A phenylalanine, set in a loop between two arginines, marked the binding site on 3-deoxy-7-phosphoheptulonate synthase from Methylobacterium. A 72-residue minibinder laid its second and third helices against this loop and the neighbouring strands. All structures and changes in binding described here were computed, not measured.

Target sequence: MADVGMIIMVEKDKRADIQNVAKSLEEKGLHIQETIPRFRTIVGTSDSGLIGTFKSVAGVETVRPQATFQLPDMDEKVPQ

Starting binder: DERARREAFKRVFRRFEREMRRLGVASPEDLSFVEEQYRELLEDGDFSDDALAEFARFARLILERYRRALAQ

Predicted complex (target, then binder):
């Protein structure tokens, strides 16, 4: 299953704890690319089956997969 | 000063919107999301140069993820 882009917002009350929220998400399978505390945003990639798991993490307000473009065999020399 | 910074934020948002339309990505959720972050900064009174730079970087990050997807 190919990774999809994830845009995750941290609850306003947890902005100061965004690094802890990010760590929890990473432990659950999120590959973090960037954390932007000013916008309460954690940007990364993960397996699409983990969206529900991320929504259950304390401090997470929303989990939004980026307009998903899944190419499971992108590196297998399939002509595109 | 404050007005100039507000206009600078608005220019970043308009550029983001224009690029999203150029890419053919009609994602009202992403447009609303970026606009909401802009409005939240205004409500908090955060008009620093750092906030502007972070806002521009944020918008660019969103665009680049779409560009990468469409290039495939």
């Amino acid at each position: 299953m190919a990774d999809v882009g994830m845009i995750i917002m941290v609850e306003k009350d947890k902005r100061a704890d965004i690094q802890n929220v990010a760590k929890s998400l990473e432990e659950k399978g999120l590959h973090i690319q960037e954390t932007i505390p000013r916008f309460r945003t954690i940007v990364g990639t993960s397996d699409s089956g983990l969206i529900g798991t991320f929504k259950s993490v304390a401090g997470v307000e929303t989990v939004r997969p980026q307009a998903t473009f899944q190419l499971p065999d992108m590196d297998e020399k399939v002509p595109q | 000063d404050e007005r100039a910074r507000r206009e600078a934020f608005k220019r970043v948002f308009r550029r983001f919107e224009r690029e999203m339309r150029r890419l053919g990505v009609a994602s009202p959720e992403d447009l609303s999301f970026v606009e909401e972050q802009y409005r939240e900064l205004l409500e908090d009174g955060d008009f620093s140069d750092d906030a502007l730079a972070e806002f521009a970087r944020f918008a660019r990050l969103i665009l680049e993820r779409y560009r990468r997807a469409l290039a495939q």

## Design 1: positions 29, 37 and 58

Were the binder to take on Glu29 to Gly, Gln37 to Ile and Phe58 to Arg, the predicted result would be a large loss of binding. Glu29 had grazed target Arg64, Gln37 had rested on target Phe39, and Phe58, on helix 3, had covered target Ile36, Phe39 and Thr41. No reliable complex emerged. A charge on that largely nonpolar patch was a plausible cause, though no mutation was isolated.

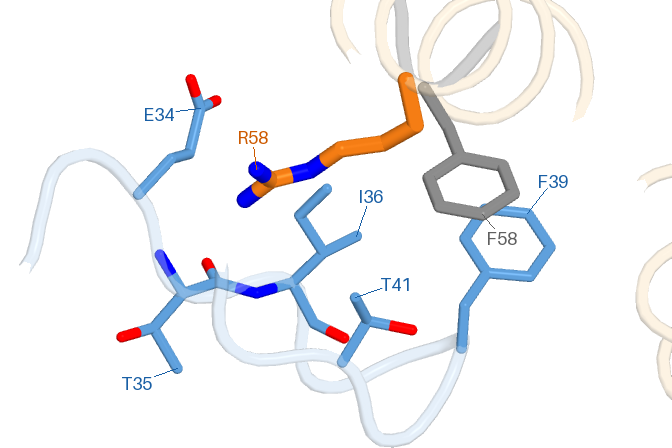
Phe58 (gray) to Arg (orange), overlaid on the earlier pose, with target Ile36, Phe39 and Thr41 in blue. Dashes in these pictures mark polar contacts in a single prediction; only those that persist from model to model count as bonds in the text.

## Design 2: positions 50 and 58

The variant with Asp50 to Glu and Phe58 to Asp was predicted to bind worse than the start, and its placement was uncertain. Asp50 had only brushed target Arg38, so suspicion again fell on replacing the Phe58 ring with a charge, which is costly to remove from water.

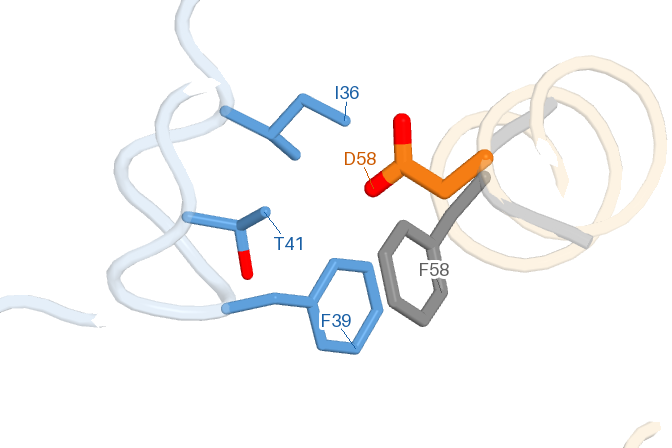
Phe58 to Asp, overlaid on the earlier pose, with target Ile36, Phe39 and Thr41.

## Design 3: position 29

With Glu29 to Gly alone in place, the target was engaged about as well as by the start, according to the prediction. A marginal contact with target Arg64 became a backbone hydrogen bond, while binder Arg65 left target Gly5. The glutamate appeared dispensable, but the mutation was not kept.

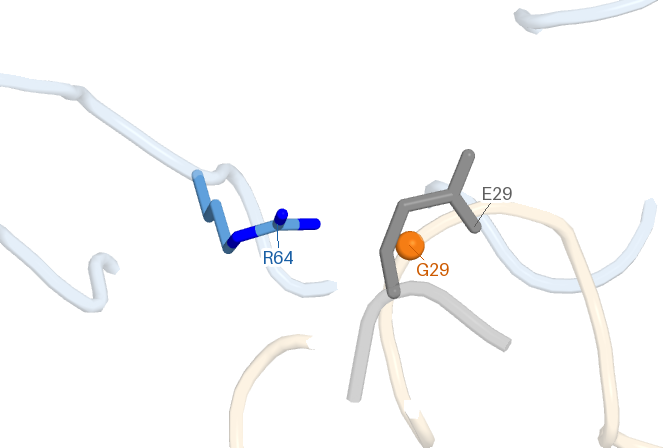
Glu29 to Gly beside target Arg64.

## Design 4: positions 33, 37 and 55

Phe33 to Gln, Gln37 to Val and Phe55 to Gln left a weaker predicted binder than the start. Phe33, on helix 2, had lain against target Ile7, Met9 and Arg64, and the other two against target Phe39. The variant found no dependable placement, perhaps because polar amides replaced broad hydrophobic rings.

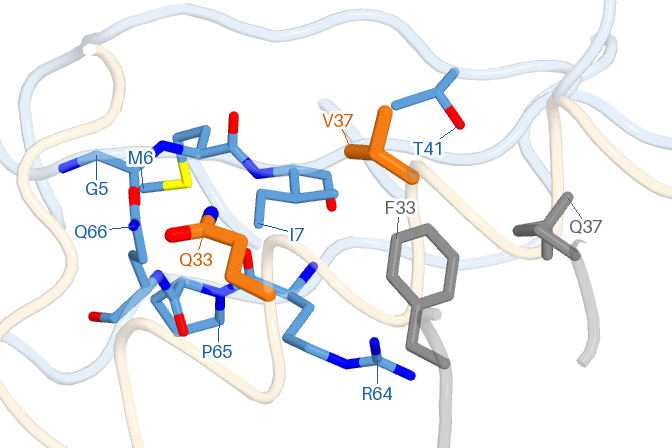
Phe33 to Gln and Gln37 to Val, overlaid on the earlier pose, with target Ile7, Thr41 and Arg64.

## Design 5: positions 34, 40 and 61

For Val34 to Ala, Glu40 to Asp and Leu61 to Gly, the computed change in binding was a decrease from the start. Val34 had made no lasting contact, Glu40 had paired with target Arg40, and Leu61 had touched target Val43. The new arrangement was uncertain. Glycine may have loosened helix 3, although its effect could not be separated.

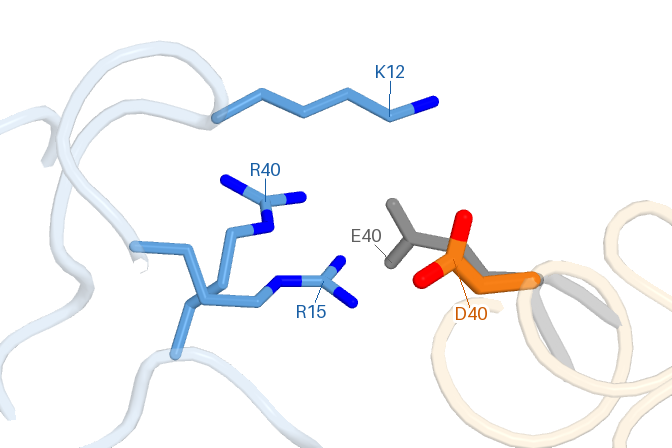
Glu40 to Asp, overlaid on the earlier pose, with target Lys12, Arg15 and Arg40.

## Design 6: position 33

Within the starting binder, Phe33 to Tyr did little to alter predicted affinity. The ring kept target Met9 and hydrogen-bonded to the backbone of target Phe39, but gave up target Ile7 and Arg64. The new bond may have offset the lost packing.

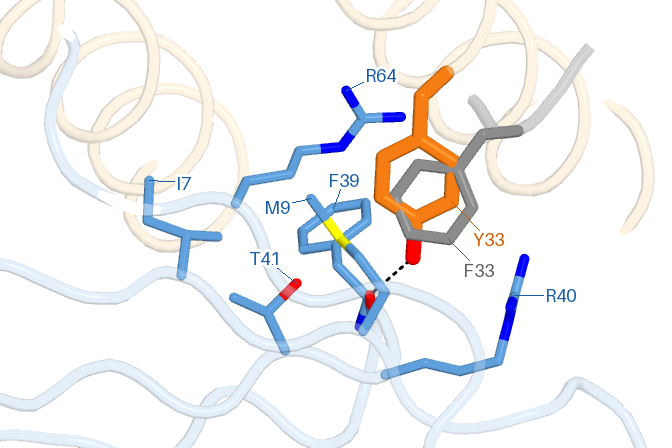
Phe33 to Tyr among target Ile7, Met9, Phe39 and Arg64.

## Design 7: position 58

Were the starting binder to take on Phe58 to Met, essentially no change in binding would be expected. Methionine still reached target Ile36 and Phe39, though not Thr41. Binder Leu61 and Arg65 lost target Val43, and Arg65 its hydrogen bond to target Gly44. A flexible hydrophobic chain could apparently stand in for the ring.

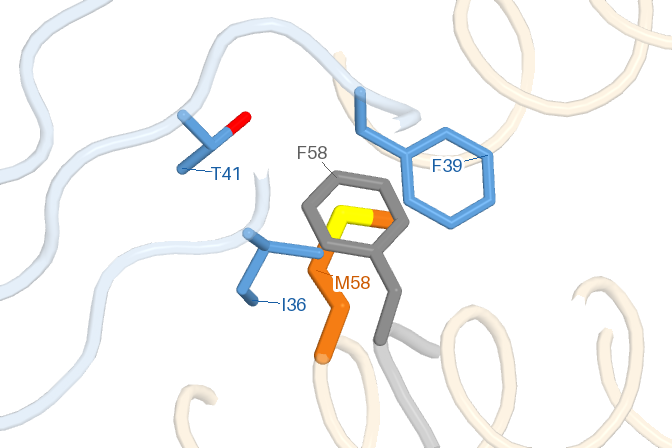
Phe58 to Met with target Ile36, Phe39 and Thr41.

## Design 8: positions 40, 44 and 61

The variant with Glu40 to Asp, Asp44 to Glu and Leu61 to Ala was predicted to bind about equally, so the start remained the best design so far. Position 40 lost its salt bridge to target Arg40, and position 44 its faint contact with target Arg15, while Ala61 still met target Val43. The binder shifted, and new contacts, including its Val25 against target Phe69, may have compensated.

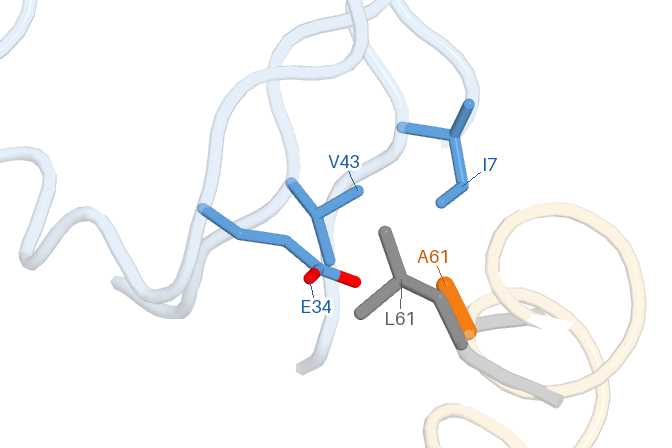
Leu61 to Ala, with the old binder overlaid on the new pose, near target Ile7, Glu34 and Val43.

## Design 9: positions 29, 37 and 40

With Glu29 to Gly, Gln37 to Ile and Glu40 to Asp in place, modelled binding surpassed the start, and all three were carried forward. They kept their respective target partners, Arg64, Phe39 and Arg40. The binder shifted, shedding some helix 3 contacts and bringing its Glu36 against target Met9 and Arg40, near the like charge of target Glu61. Isoleucine plausibly suited the Phe39 ring better than glutamine, but was never tested alone.

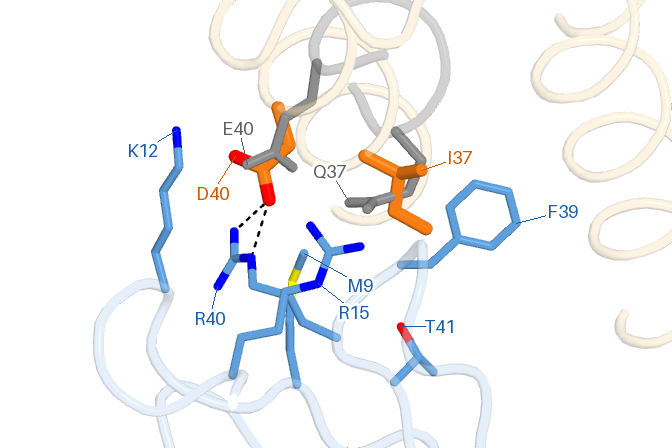
Glu40 to Asp and Gln37 to Ile with target Phe39 and Arg40.

## Design 10: positions 32, 36 and 46

Ser32 to Ala, Glu36 to Gln and Asp46 to Leu left a stronger predicted binder than design 9, and were retained. Position 32 stayed clear of the target. Gln36 kept target Met9, and binder Glu54 gained target Ile36, but positions 36 and 46 surrendered salt bridges to target Arg40 and Arg38. Relief of the repulsion from target Glu61 may have helped outweigh those losses.

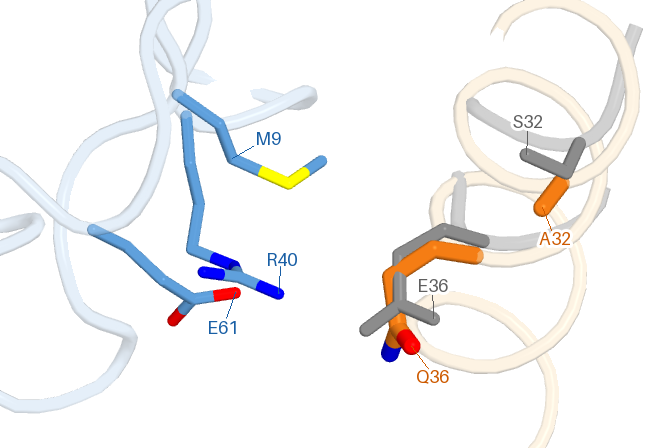
Glu36 to Gln and Ser32 to Ala with target Met9, Arg40 and Glu61.

## Design 11: positions 33 and 54

For Phe33 to Val and Glu54 to Gln, the computed change in binding was a steep fall from design 10. Valine reached only target Ile7, whereas the ring had also spanned Met9, Thr41 and Arg64. Gln54 reduced a salt bridge with target Arg38 to a hydrogen bond, although binder Asp50 now paired with that arginine. Both lost bulk and lost charge could have contributed.

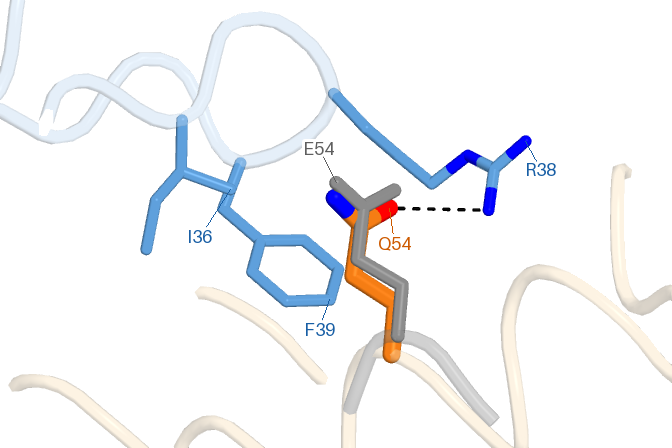
Glu54 to Gln with target Ile36, Arg38 and Phe39.

## Design 12: positions 50, 54 and 62

Within design 10, Asp50 to Trp, Glu54 to Trp and Ile62 to Leu sharply decreased predicted affinity. Asp50 had skimmed target Arg38, Glu54 had formed a salt bridge with it, and Ile62 had rested on target Ile7. No convincing complex formed. The tryptophans may have crowded the target loop while removing its charge partner.

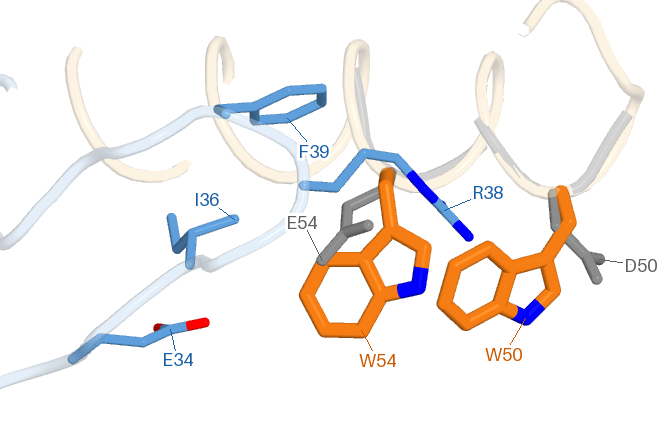
Glu54 to Trp and Asp50 to Trp, overlaid on the earlier pose, with target Ile36, Arg38 and Phe39.

## Design 13: positions 25 and 62

Were design 10 to take on Val25 to Glu and Ile62 to Thr, a large loss of binding would be expected. Val25, in a loop, had lightly touched target Ala67 and Thr68, and Ile62 had met target Ile7. The variant could not be placed reliably, possibly because both mutations brought polar groups where nonpolar ones had served.

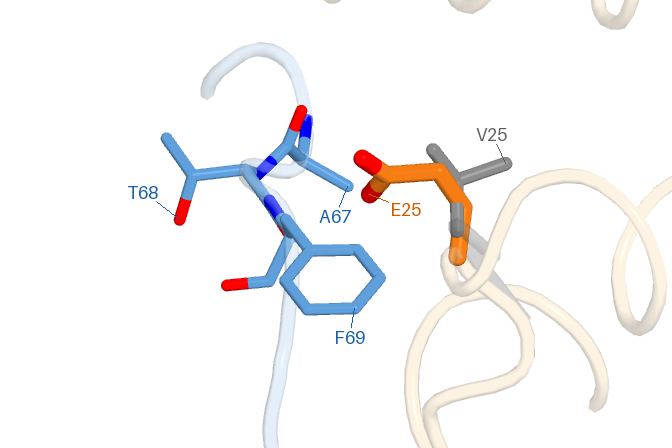
Val25 to Glu near target Ala67, Thr68 and Phe69.

## Design 14: positions 35 and 62

The variant with Glu35 to Arg and Ile62 to Val was predicted to bind better than design 10, and became the best design so far. Position 35 had no stable target partner before or after. Val62 kept target Ile7 and made a backbone hydrogen bond to target Gln66, as Ile62 had at the start. A compact nonpolar residue seemed to fit, though neither mutation could be credited alone.

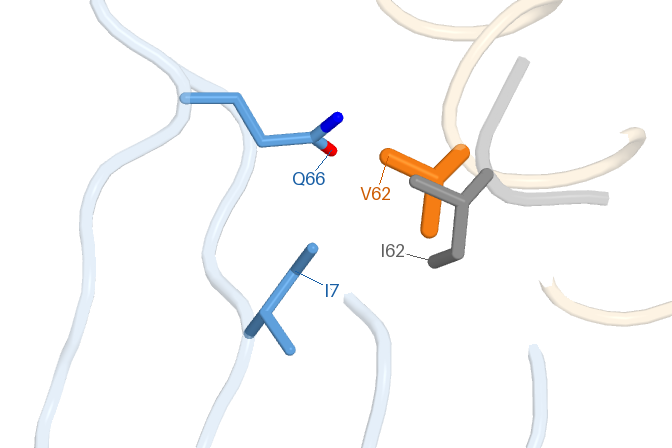
Ile62 to Val with target Ile7 and Gln66.

## Design 15: positions 24 and 44

With Gly24 to Leu and Asp44 to Pro in place, modelled binding was far worse than for design 14, with no trustworthy placement. Gly24, in a loop, had lacked steady contacts, but Asp44 had formed salt bridges with target Lys12 and Arg15. Proline removed that charge and may have distorted helix 2, while leucine may have strained the loop.

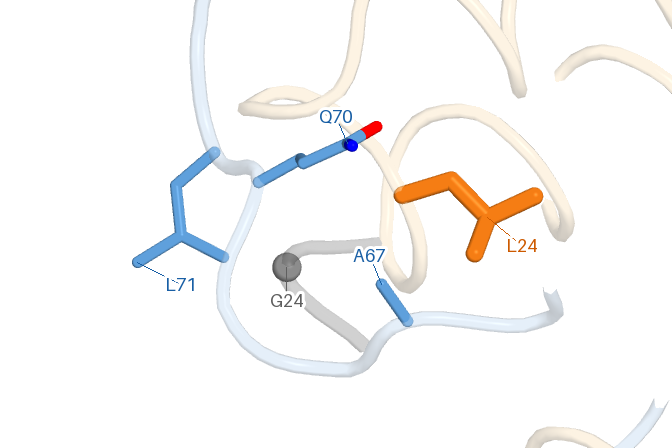
Gly24 to Leu, overlaid on the earlier pose, with target Ala67, Gln70 and Leu71.

## Design 16: position 28

Pro28 to Ala left a stronger predicted binder than design 14, and was kept. Neither residue engaged the target steadily, but binder Ser27 gained a hydrogen bond to target Arg64, and binder Phe33 reached target Thr62. The benefit seemed indirect, perhaps from the beginning of helix 2 settling differently.

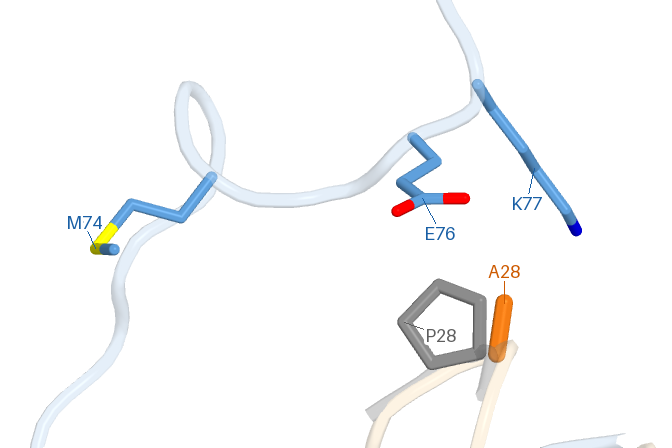
Pro28 to Ala with target Met74, Glu76 and Lys77.

## What the predictions favored

Design 16 was the best overall, with far better predicted binding than the start.

Final binder: DERARREAFKRVFRRFEREMRRLGVASAGDLAFVRQIYRDLLEDGLFSDDALAEFARFARLVLERYRRALAQ

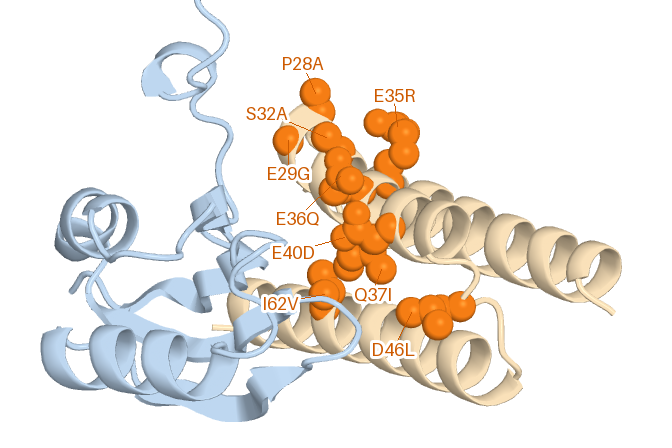
The final complex, with the target pale blue, the binder pale orange and side chains that differ from the start as orange spheres.

The predictions favored a hydrophobic centre on the binder: an aromatic ring at 33 over target Ile7 and Met9, nonpolar residues at 37, 55 and 58 around target Phe39, and valine or isoleucine at 62 against target Ile7. At the rim, binder acids at 40, 44 and 54 answered the target's basic Lys12, Arg15, Arg38 and Arg40, while binder Arg65 hydrogen-bonded to target Gln33 and Gln66. Alanine was preferred to proline at 28, and a neutral residue at 36 accompanied a gain.

The changes to avoid, inferred from designs with several mutations, were a charge at 58, a small or polar replacement for the ring at 33, a polar residue at 62, loss of the acid at 54, and helix-breaking residues at 44 or 61.